Researcher: The target is mouse transcriptional adaptor 2-like: GSSGSSGIDSGLSPSVLMASNSGRRSAPPLNLTGLPGTEKLNEKEKELCQVVRLVPGAYLEYKSALLNECHKQGGLRLAQARALIKIDVNKTRKIYDFLIREGYITKA

The starting nanobody, numbered sequentially along its chain, is: EVQLLESGGGLVQAGDSLRLSCAASGRTSSILVMGWFRQAPGKEREFVAAIGWIAGYTYYADSVKGRFTISRDNAKNTVYLQMNSLKPEDTAIYYCAAGAMFPDDGVPTEGTFNYWGQGTQVTVSS

Predicted structure:
């Protein structure tokens, strides 16, 4: 597809869905080639964007917004992350869990 | 409420440059994207450029790529549009816009933006 947009994808995870919804699988990982912002991602962030299907620029905006809020209040709850970036709740959870796991933010 | 105030419009000749500014005031802490749209007489308003407010990534309509540059000054809550190599086709009212959510597919549309300025006229004569 010419647009390369991943926002129309039905799933956020790899095809573990066959146990939950008759084996229909999510769209393939997003191809980051040529997308602005890719050069600022480390390898784990590239994997996240590919799997969750986020353009790098959007991910970087969300990461920065969540980091800023976390620093203001000394931690961040998932509900607060969902209120800030207001995209698909499953994508938000994956971003939040990743940022926690990688040490960018801390749980409140 | 967010208020947007554009400035810098005017009359120039083809080939000239012009810089537009847009200052945001009010409850600006929720802004995640700012951008510019334009409307020529008798035409629908069209996207020109947008910038992510925190990370600073930029997006441009194909018709302006390479000629226009969007930038921001976070300390002043201000976004700029540097317009080089202006053409008569760039004649329009230019509107500043701001939104509280950056789209996850990176494609800003009018629906991305919640707040709009009053517009500033840019006229490019041949």
């Amino acid at each position: 597809g010419s647009s390369g947009s991943s926002g129309i994808d039905s799933g956020l995870s790899p095809s573990v869905l066959m146990a939950s919804n008759s084996g229909r699988r999510s769209a393939p990982p997003l191809n980051l080639t040529g997308l602005p912002g890719t050069e600022k991602l480390n390898e784990k962030e590239k994997e996240l964007c590919q799997v969750v299907r986020l353009v790098p620029g959007a991910y970087l905006e969300y990461k920065s917004a969540l980091l800023n809020e976390c620093h203001k209040q000394g931690g961040l709850r998932l509900a607060q992350a969902r209120a800030l970036i207001k995209i698909d709740v499953n994508k938000t959870r994956k971003i939040y869990d990743f940022l926690i796991r990688e040490g960018y933010i801390t749980k409140a | 409420e967010v208020q947007l105030l554009e400035s810098g419009g005017g009359l120039v000749q083809a080939g000239d440059s012009l810089r537009l500014s847009c200052a945001a005031s009010g409850r600006t802490s929720s802004i995640l994207v700012m951008g510019w749209f334009r409307q020529a007489p008798g035409k629908e308003r069209e996207f020109v450029a947008a910038i992510g407010w925190i990370a600073g990534y930029t997006y441009y309509a194909d018709s302006v790529k390479g000629r226009f540059t969007i930038s921001r000054d976070n300390a002043k809550n201000t976004v700029y549009l540097q317009m080089n190599s202006l053409k008569p086709e760039d004649t329009a009212i230019y509107y500043c816009a701001a939104g509280a959510m950056f789209p996850d597919d990176g494609v800003p549309t009018e629906g991305t933006f919640n707040y709009w300025g009053q517009g500033t006229q840019v006229t490019v004569s041949s």

Modeller: Every structure and change in binding here is computed rather than measured.

Researcher: What is the expected affinity change for the binder's p.Tyr57Asp variant?

Modeller: A decrease. Tyr57, in CDR2, rests against target Pro36, Gly37, Gly57 and Leu60. The variant has no reliable pose, but a short, charged aspartate probably cannot cover this largely nonpolar patch.

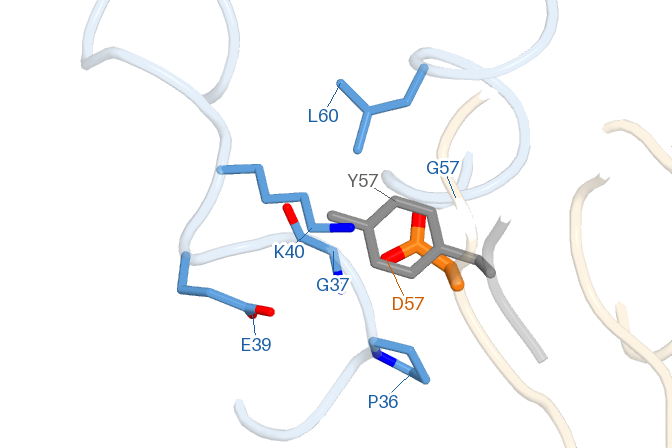
Binder p.Tyr57Asp, with the old side chain gray and the new one orange, beside target Pro36, Gly37, Gly57 and Leu60 in blue. Throughout, dashed lines are the polar contacts of just the one model drawn; the text follows the consensus of the predictions, so the two can differ.

Researcher: Is p.Gly56Pro predicted to bind better than the template, our best design so far?

Modeller: No, worse. The backbone of CDR2's Gly56 hydrogen-bonds to target Glu61. Proline lacks an amide hydrogen and restricts the loop, which may explain why the variant cannot be placed with confidence.

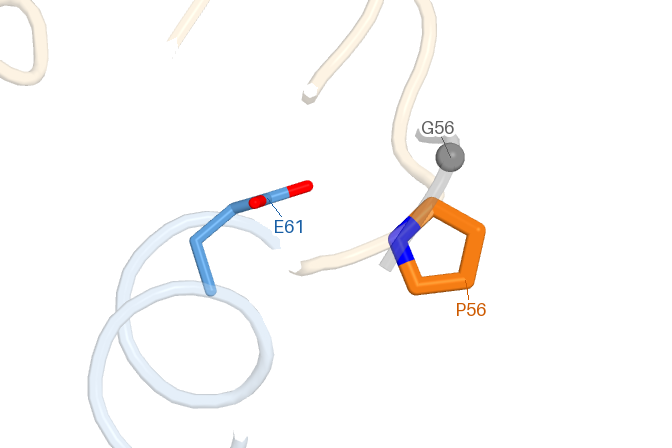
Binder p.Gly56Pro, overlaid on the template's pose, beside target Glu61.

Researcher: Does modelled binding survive p.Gly52Arg with p.Tyr59Leu intact?

Modeller: No, it weakens. In CDR2, Gly52 grazes target Glu61, and Tyr59 grazes target Gly57 and Ala58. No dependable pose emerges. Arginine may crowd the site, but either substitution could be responsible.

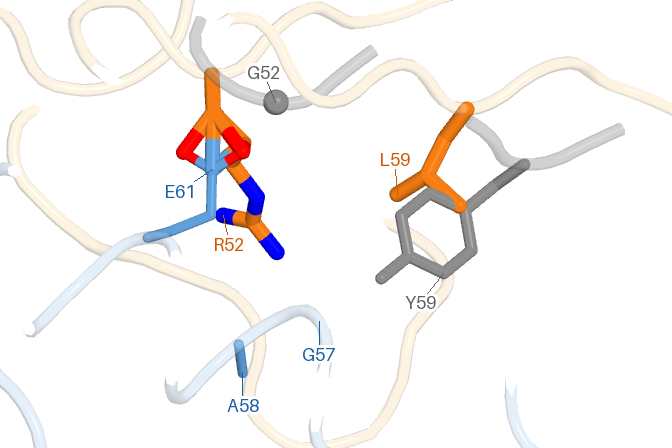
Binder p.Gly52Arg and p.Tyr59Leu with target Gly57, Ala58 and Glu61.

Researcher: I only have budget for variants predicted to improve binding. Does p.Tyr57Lys qualify?

Modeller: It doesn't; predicted binding goes down, and the pose is uncertain. Neither charge replaces the binder's tyrosine, suggesting that the patch around target Pro36 and Leu60 prefers a broad ring.

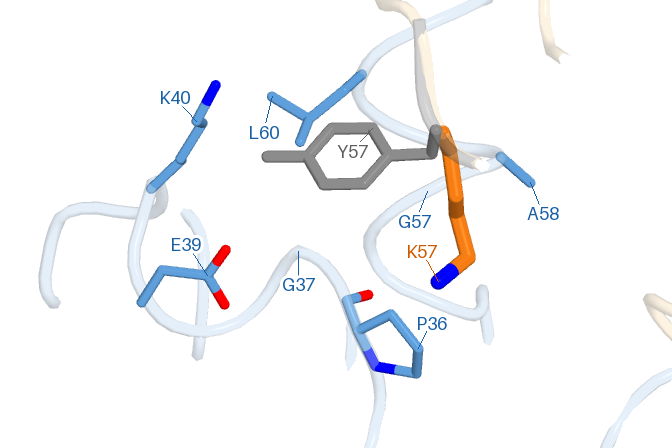
Binder p.Tyr57Lys, overlaid on the template's pose, with target Pro36, Gly37, Gly57 and Leu60.

Researcher: What affinity change is expected for p.Leu32Arg?

Modeller: An increase, so this becomes the template. Leu32, in CDR1, only brushes target Glu61, Ala65 and Leu84. Arginine hydrogen-bonds to the backbone of that Leu84, so its reach and polar tip probably turn a loose contact into a specific one.

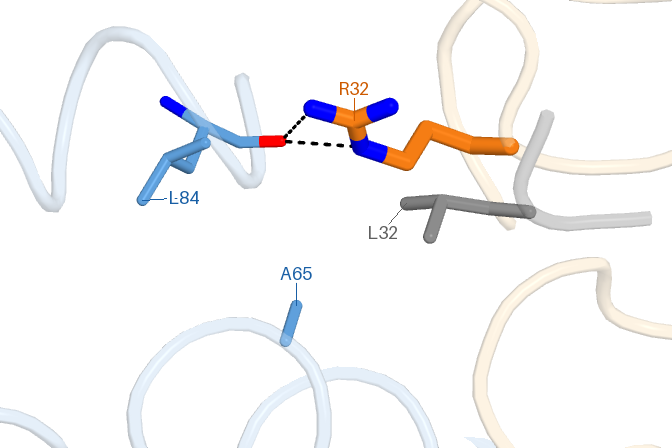
Binder p.Leu32Arg with target Ala65 and Leu84.

Researcher: Does p.Arg32Asp with p.Ala55Ser make a better binder?

Modeller: No, a far poorer one is predicted, with no trustworthy pose. Aspartate cannot donate arginine's hydrogen bond to target Leu84. Serine adds polarity where CDR2's Ala55 sits against target Leu60 and Glu61. Either could contribute.

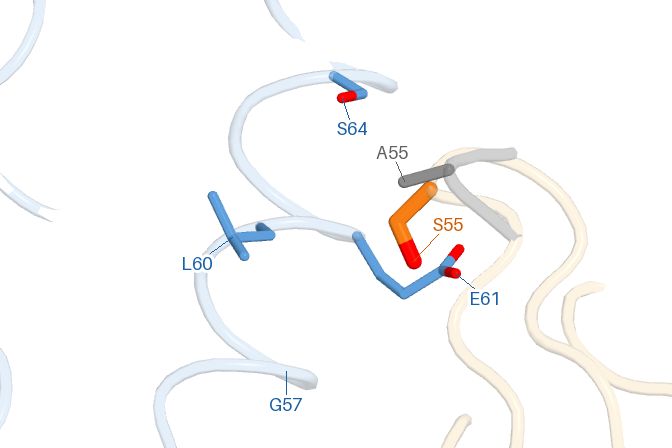
Binder p.Ala55Ser, overlaid on the template's pose, with target Leu60, Glu61 and Ser64.

Researcher: Does predicted binding survive p.Arg32Phe with p.Ala100Leu?

Modeller: No, it weakens. Binder Phe32 lies against target Ala65 and Ile85 but gives up the bond to Leu84. In CDR3, Ala100 has no stable contact, and leucine only skims target Leu84 and Lys86. Binder Asp104 gains packing against target Lys91, yet the added contacts apparently fail to compensate.

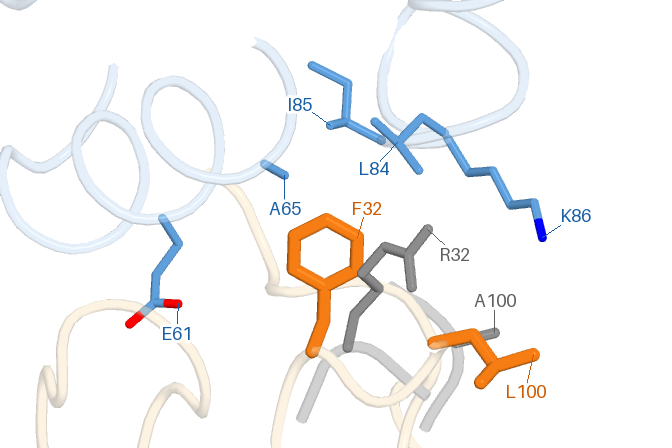
Binder p.Arg32Phe and p.Ala100Leu with target Ala65, Leu84, Ile85 and Lys86.

Researcher: Does p.Gly52Phe with p.Tyr57Arg earn a place in my budget?

Modeller: It doesn't; computed binding falls sharply, and the placement is unreliable. The binder loses the ring lying on target Gly57 and gains bulk near target Glu61. Both are plausible costs.

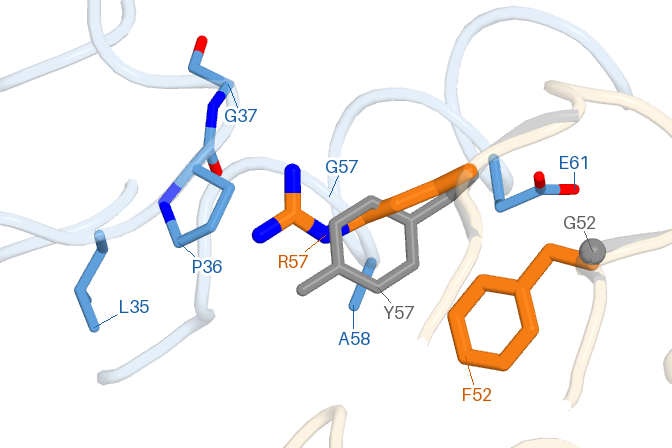
Binder p.Gly52Phe and p.Tyr57Arg, overlaid on the template's pose, with target Pro36, Gly57 and Glu61.

Researcher: What is the expected affinity change for p.Gly52Lys with p.Ala100Tyr?

Modeller: A large decrease, without a convincing pose. Both enlarge small binder residues that make little target contact. Every variant replacing Gly52 fares worse, hinting at tight space beside target Glu61, though none changes it alone.

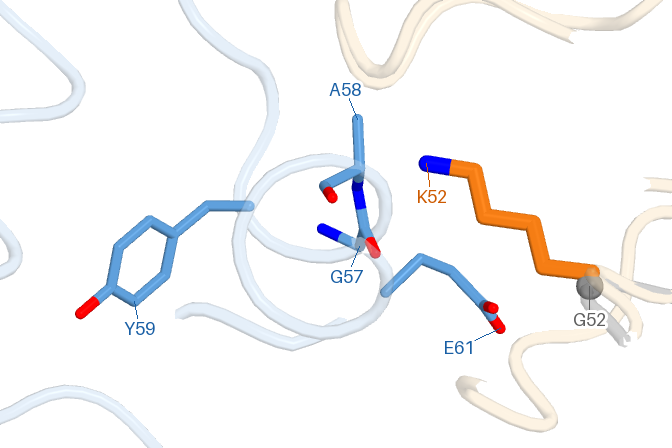
Binder p.Gly52Lys, overlaid on the template's pose, with target Gly57, Ala58 and Glu61.

Researcher: Is the p.Asp105Ser version better than the template?

Modeller: No, it is predicted to bind less well. Either residue at this CDR3 position makes only glancing contact with target Val55, so the contacts don't explain the loss.

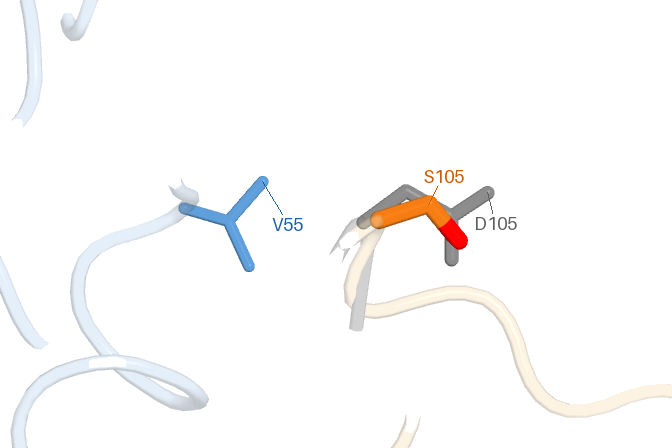
Binder p.Asp105Ser beside target Val55.

Researcher: Does binding come through p.Asp104Val intact?

Modeller: No, modelled binding weakens. CDR3's Asp104 forms a salt bridge with target Lys91 and leans on target Tyr62. Valine keeps the backbone hydrogen bonds to target Val55 and Tyr62 and meets target Leu54, Ile87 and Lys91. However, it loses the salt bridge and the Tyr62 packing, and its new contacts seem insufficient to replace them.

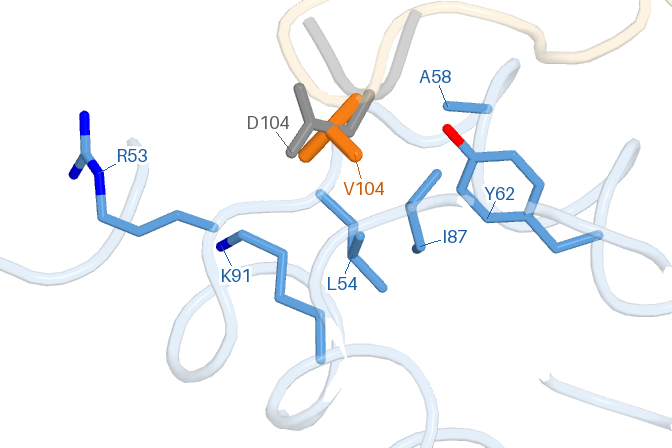
Binder p.Asp104Val with target Leu54, Tyr62, Ile87 and Lys91.

Researcher: Does p.Ile54Leu with p.Asp104Tyr qualify for the budget?

Modeller: It qualifies; predicted binding goes up, and both join the template. In CDR2, leucine keeps isoleucine's backbone bond to target Glu61 and its contacts with target Ser64 and Ala65. Binder Tyr104 retains the backbone bonds and lies against target Tyr62 and Lys91. The salt bridge therefore looks dispensable, perhaps because a ring can span both neighbours, but neither substitution can take sole credit.

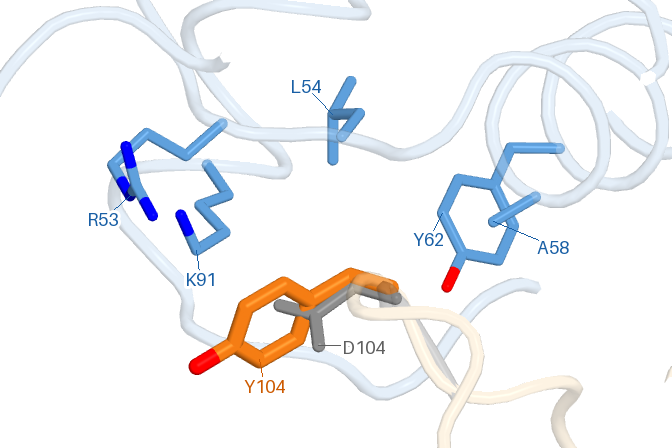
Binder p.Asp104Tyr with target Leu54, Tyr62 and Lys91.

Researcher: What affinity change is expected from p.Pro108Ile with p.Gly111Asp?

Modeller: A large increase, and both are carried forward. Neither CDR3 position holds a steady target contact before or after. Elsewhere, binder Arg32 regains its bond to target Leu84, which had lapsed in the template, and binder Ala100 settles against target Lys86. Binder Tyr57 and Met101 lose packing against target Gly57 and Ile85, respectively. Replacing proline and glycine changes backbone freedom, so the loop may present its other residues better.

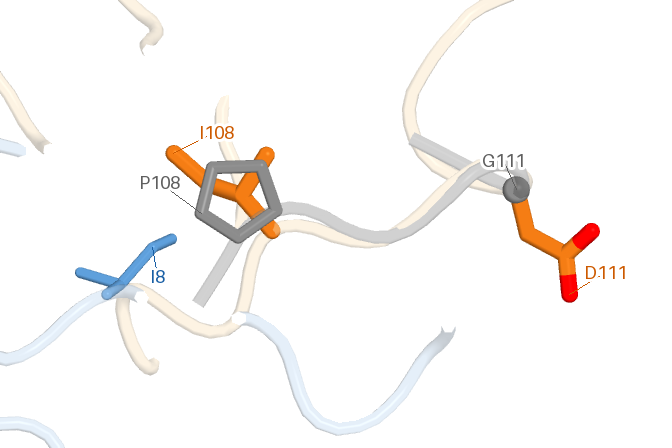
Binder p.Pro108Ile and p.Gly111Asp, with the earlier binder overlaid on the new pose and target Ile8 drawn.

Researcher: Is a variant with p.Arg32Leu and p.Ile108Pro the better binder?

Modeller: No, it is predicted to be far poorer. Binder Leu32 merely grazes target Glu61 and Leu84, without the hydrogen bond. Binder position 108 still makes no lasting contact, but Ala100 loses its packing on target Lys86. Asp111 apparently cannot sustain the gain through both reversions.

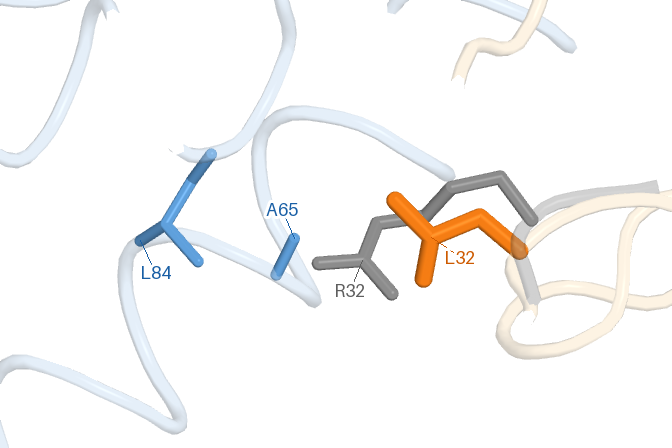
Binder p.Arg32Leu with target Ala65 and Leu84.

Researcher: Does computed binding survive p.Arg32Phe with p.Ala55Thr?

Modeller: No, it weakens greatly. Binder Phe32 trades the bond to target Leu84 for packing on target Glu61, Tyr62 and Ala65. Binder Thr55 keeps alanine's contacts and adds a hydrogen bond to Glu61. The pose shifts: binder Leu54 presses on target Glu61, Tyr57 moves from target Leu60 to Lys40, and Ala100 leaves target Lys86. The new contacts seem not to repay that displacement.

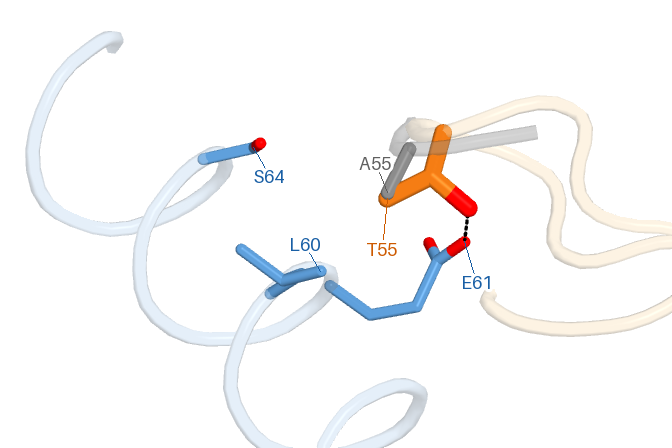
Binder p.Ala55Thr with target Leu60, Glu61 and Ser64.

Researcher: Is p.Tyr59Phe with p.Phe102Ile worth budgeting for?

Modeller: It isn't; predicted binding goes down. Binder position 59 loses its faint touch on target Gly57. In CDR3, Ile102 keeps the contact with target Ala58 and the backbone bond to target Tyr62, but loses the ring's packing against Glu61. The pose shifts, breaking binder Arg32's bond, moving Met101 from target Lys86 and Ile87 to Tyr62 and Ile85, and bringing Tyr57 onto target Gly57. Phe102 may help seat the binder, though its effect isn't isolated.

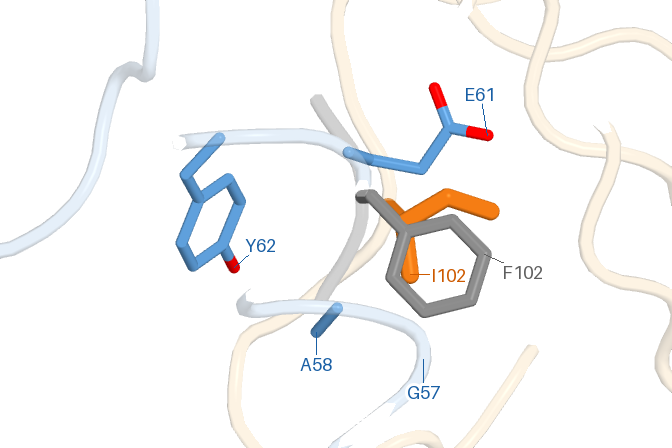
Binder p.Phe102Ile with target Ala58, Glu61 and Tyr62.

Researcher: Which design comes out best overall?

Modeller: The one carrying p.Leu32Arg, p.Ile54Leu, p.Asp104Tyr, p.Pro108Ile and p.Gly111Asp. It has a confidently modelled interface and is predicted to bind far better than the start: EVQLLESGGGLVQAGDSLRLSCAASGRTSSIRVMGWFRQAPGKEREFVAAIGWLAGYTYYADSVKGRFTISRDNAKNTVYLQMNSLKPEDTAIYYCAAGAMFPYDGVITEDTFNYWGQGTQVTVSS

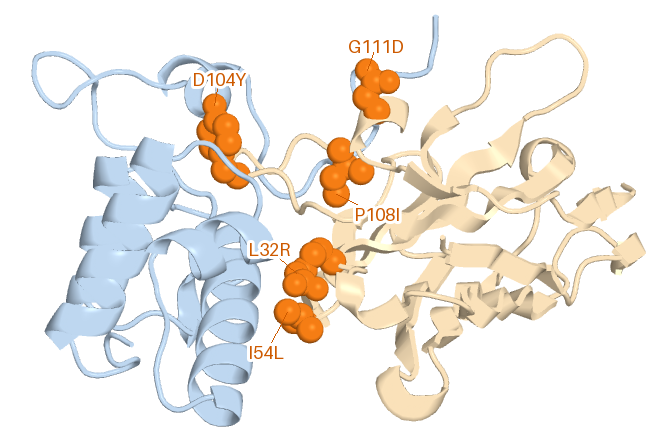
The final complex, with the target pale blue, the binder pale orange and side chains that differ from the start as orange spheres.

Researcher: What does this target want from a binder?

Modeller: The predictions favor a CDR2 whose backbone, from Trp53 to Ala55, hydrogen-bonds to Glu61 on a target helix. They favor keeping glycine at binder position 56 and, less certainly, small residues at 52 and 55. Binder Tyr57 covers target Pro36, Gly37 and Leu60 and hydrogen-bonds to target Glu39. At binder position 32, they favor a long hydrogen-bond donor, arginine, reaching the backbone of target Leu84.

In CDR3, Ala100 and Met101 meet target Lys86, while aromatic residues at 102 and 104 pack around target Glu61, Tyr62 and Lys91. Binder Ile108 and Asp111 are favored as a pair, probably through loop shape. The predictions argue against charge at binder position 57, proline at 56, bulk at 52, valine at 104, serine at 105, and exchanging Arg32's hydrogen bond for nonpolar contact.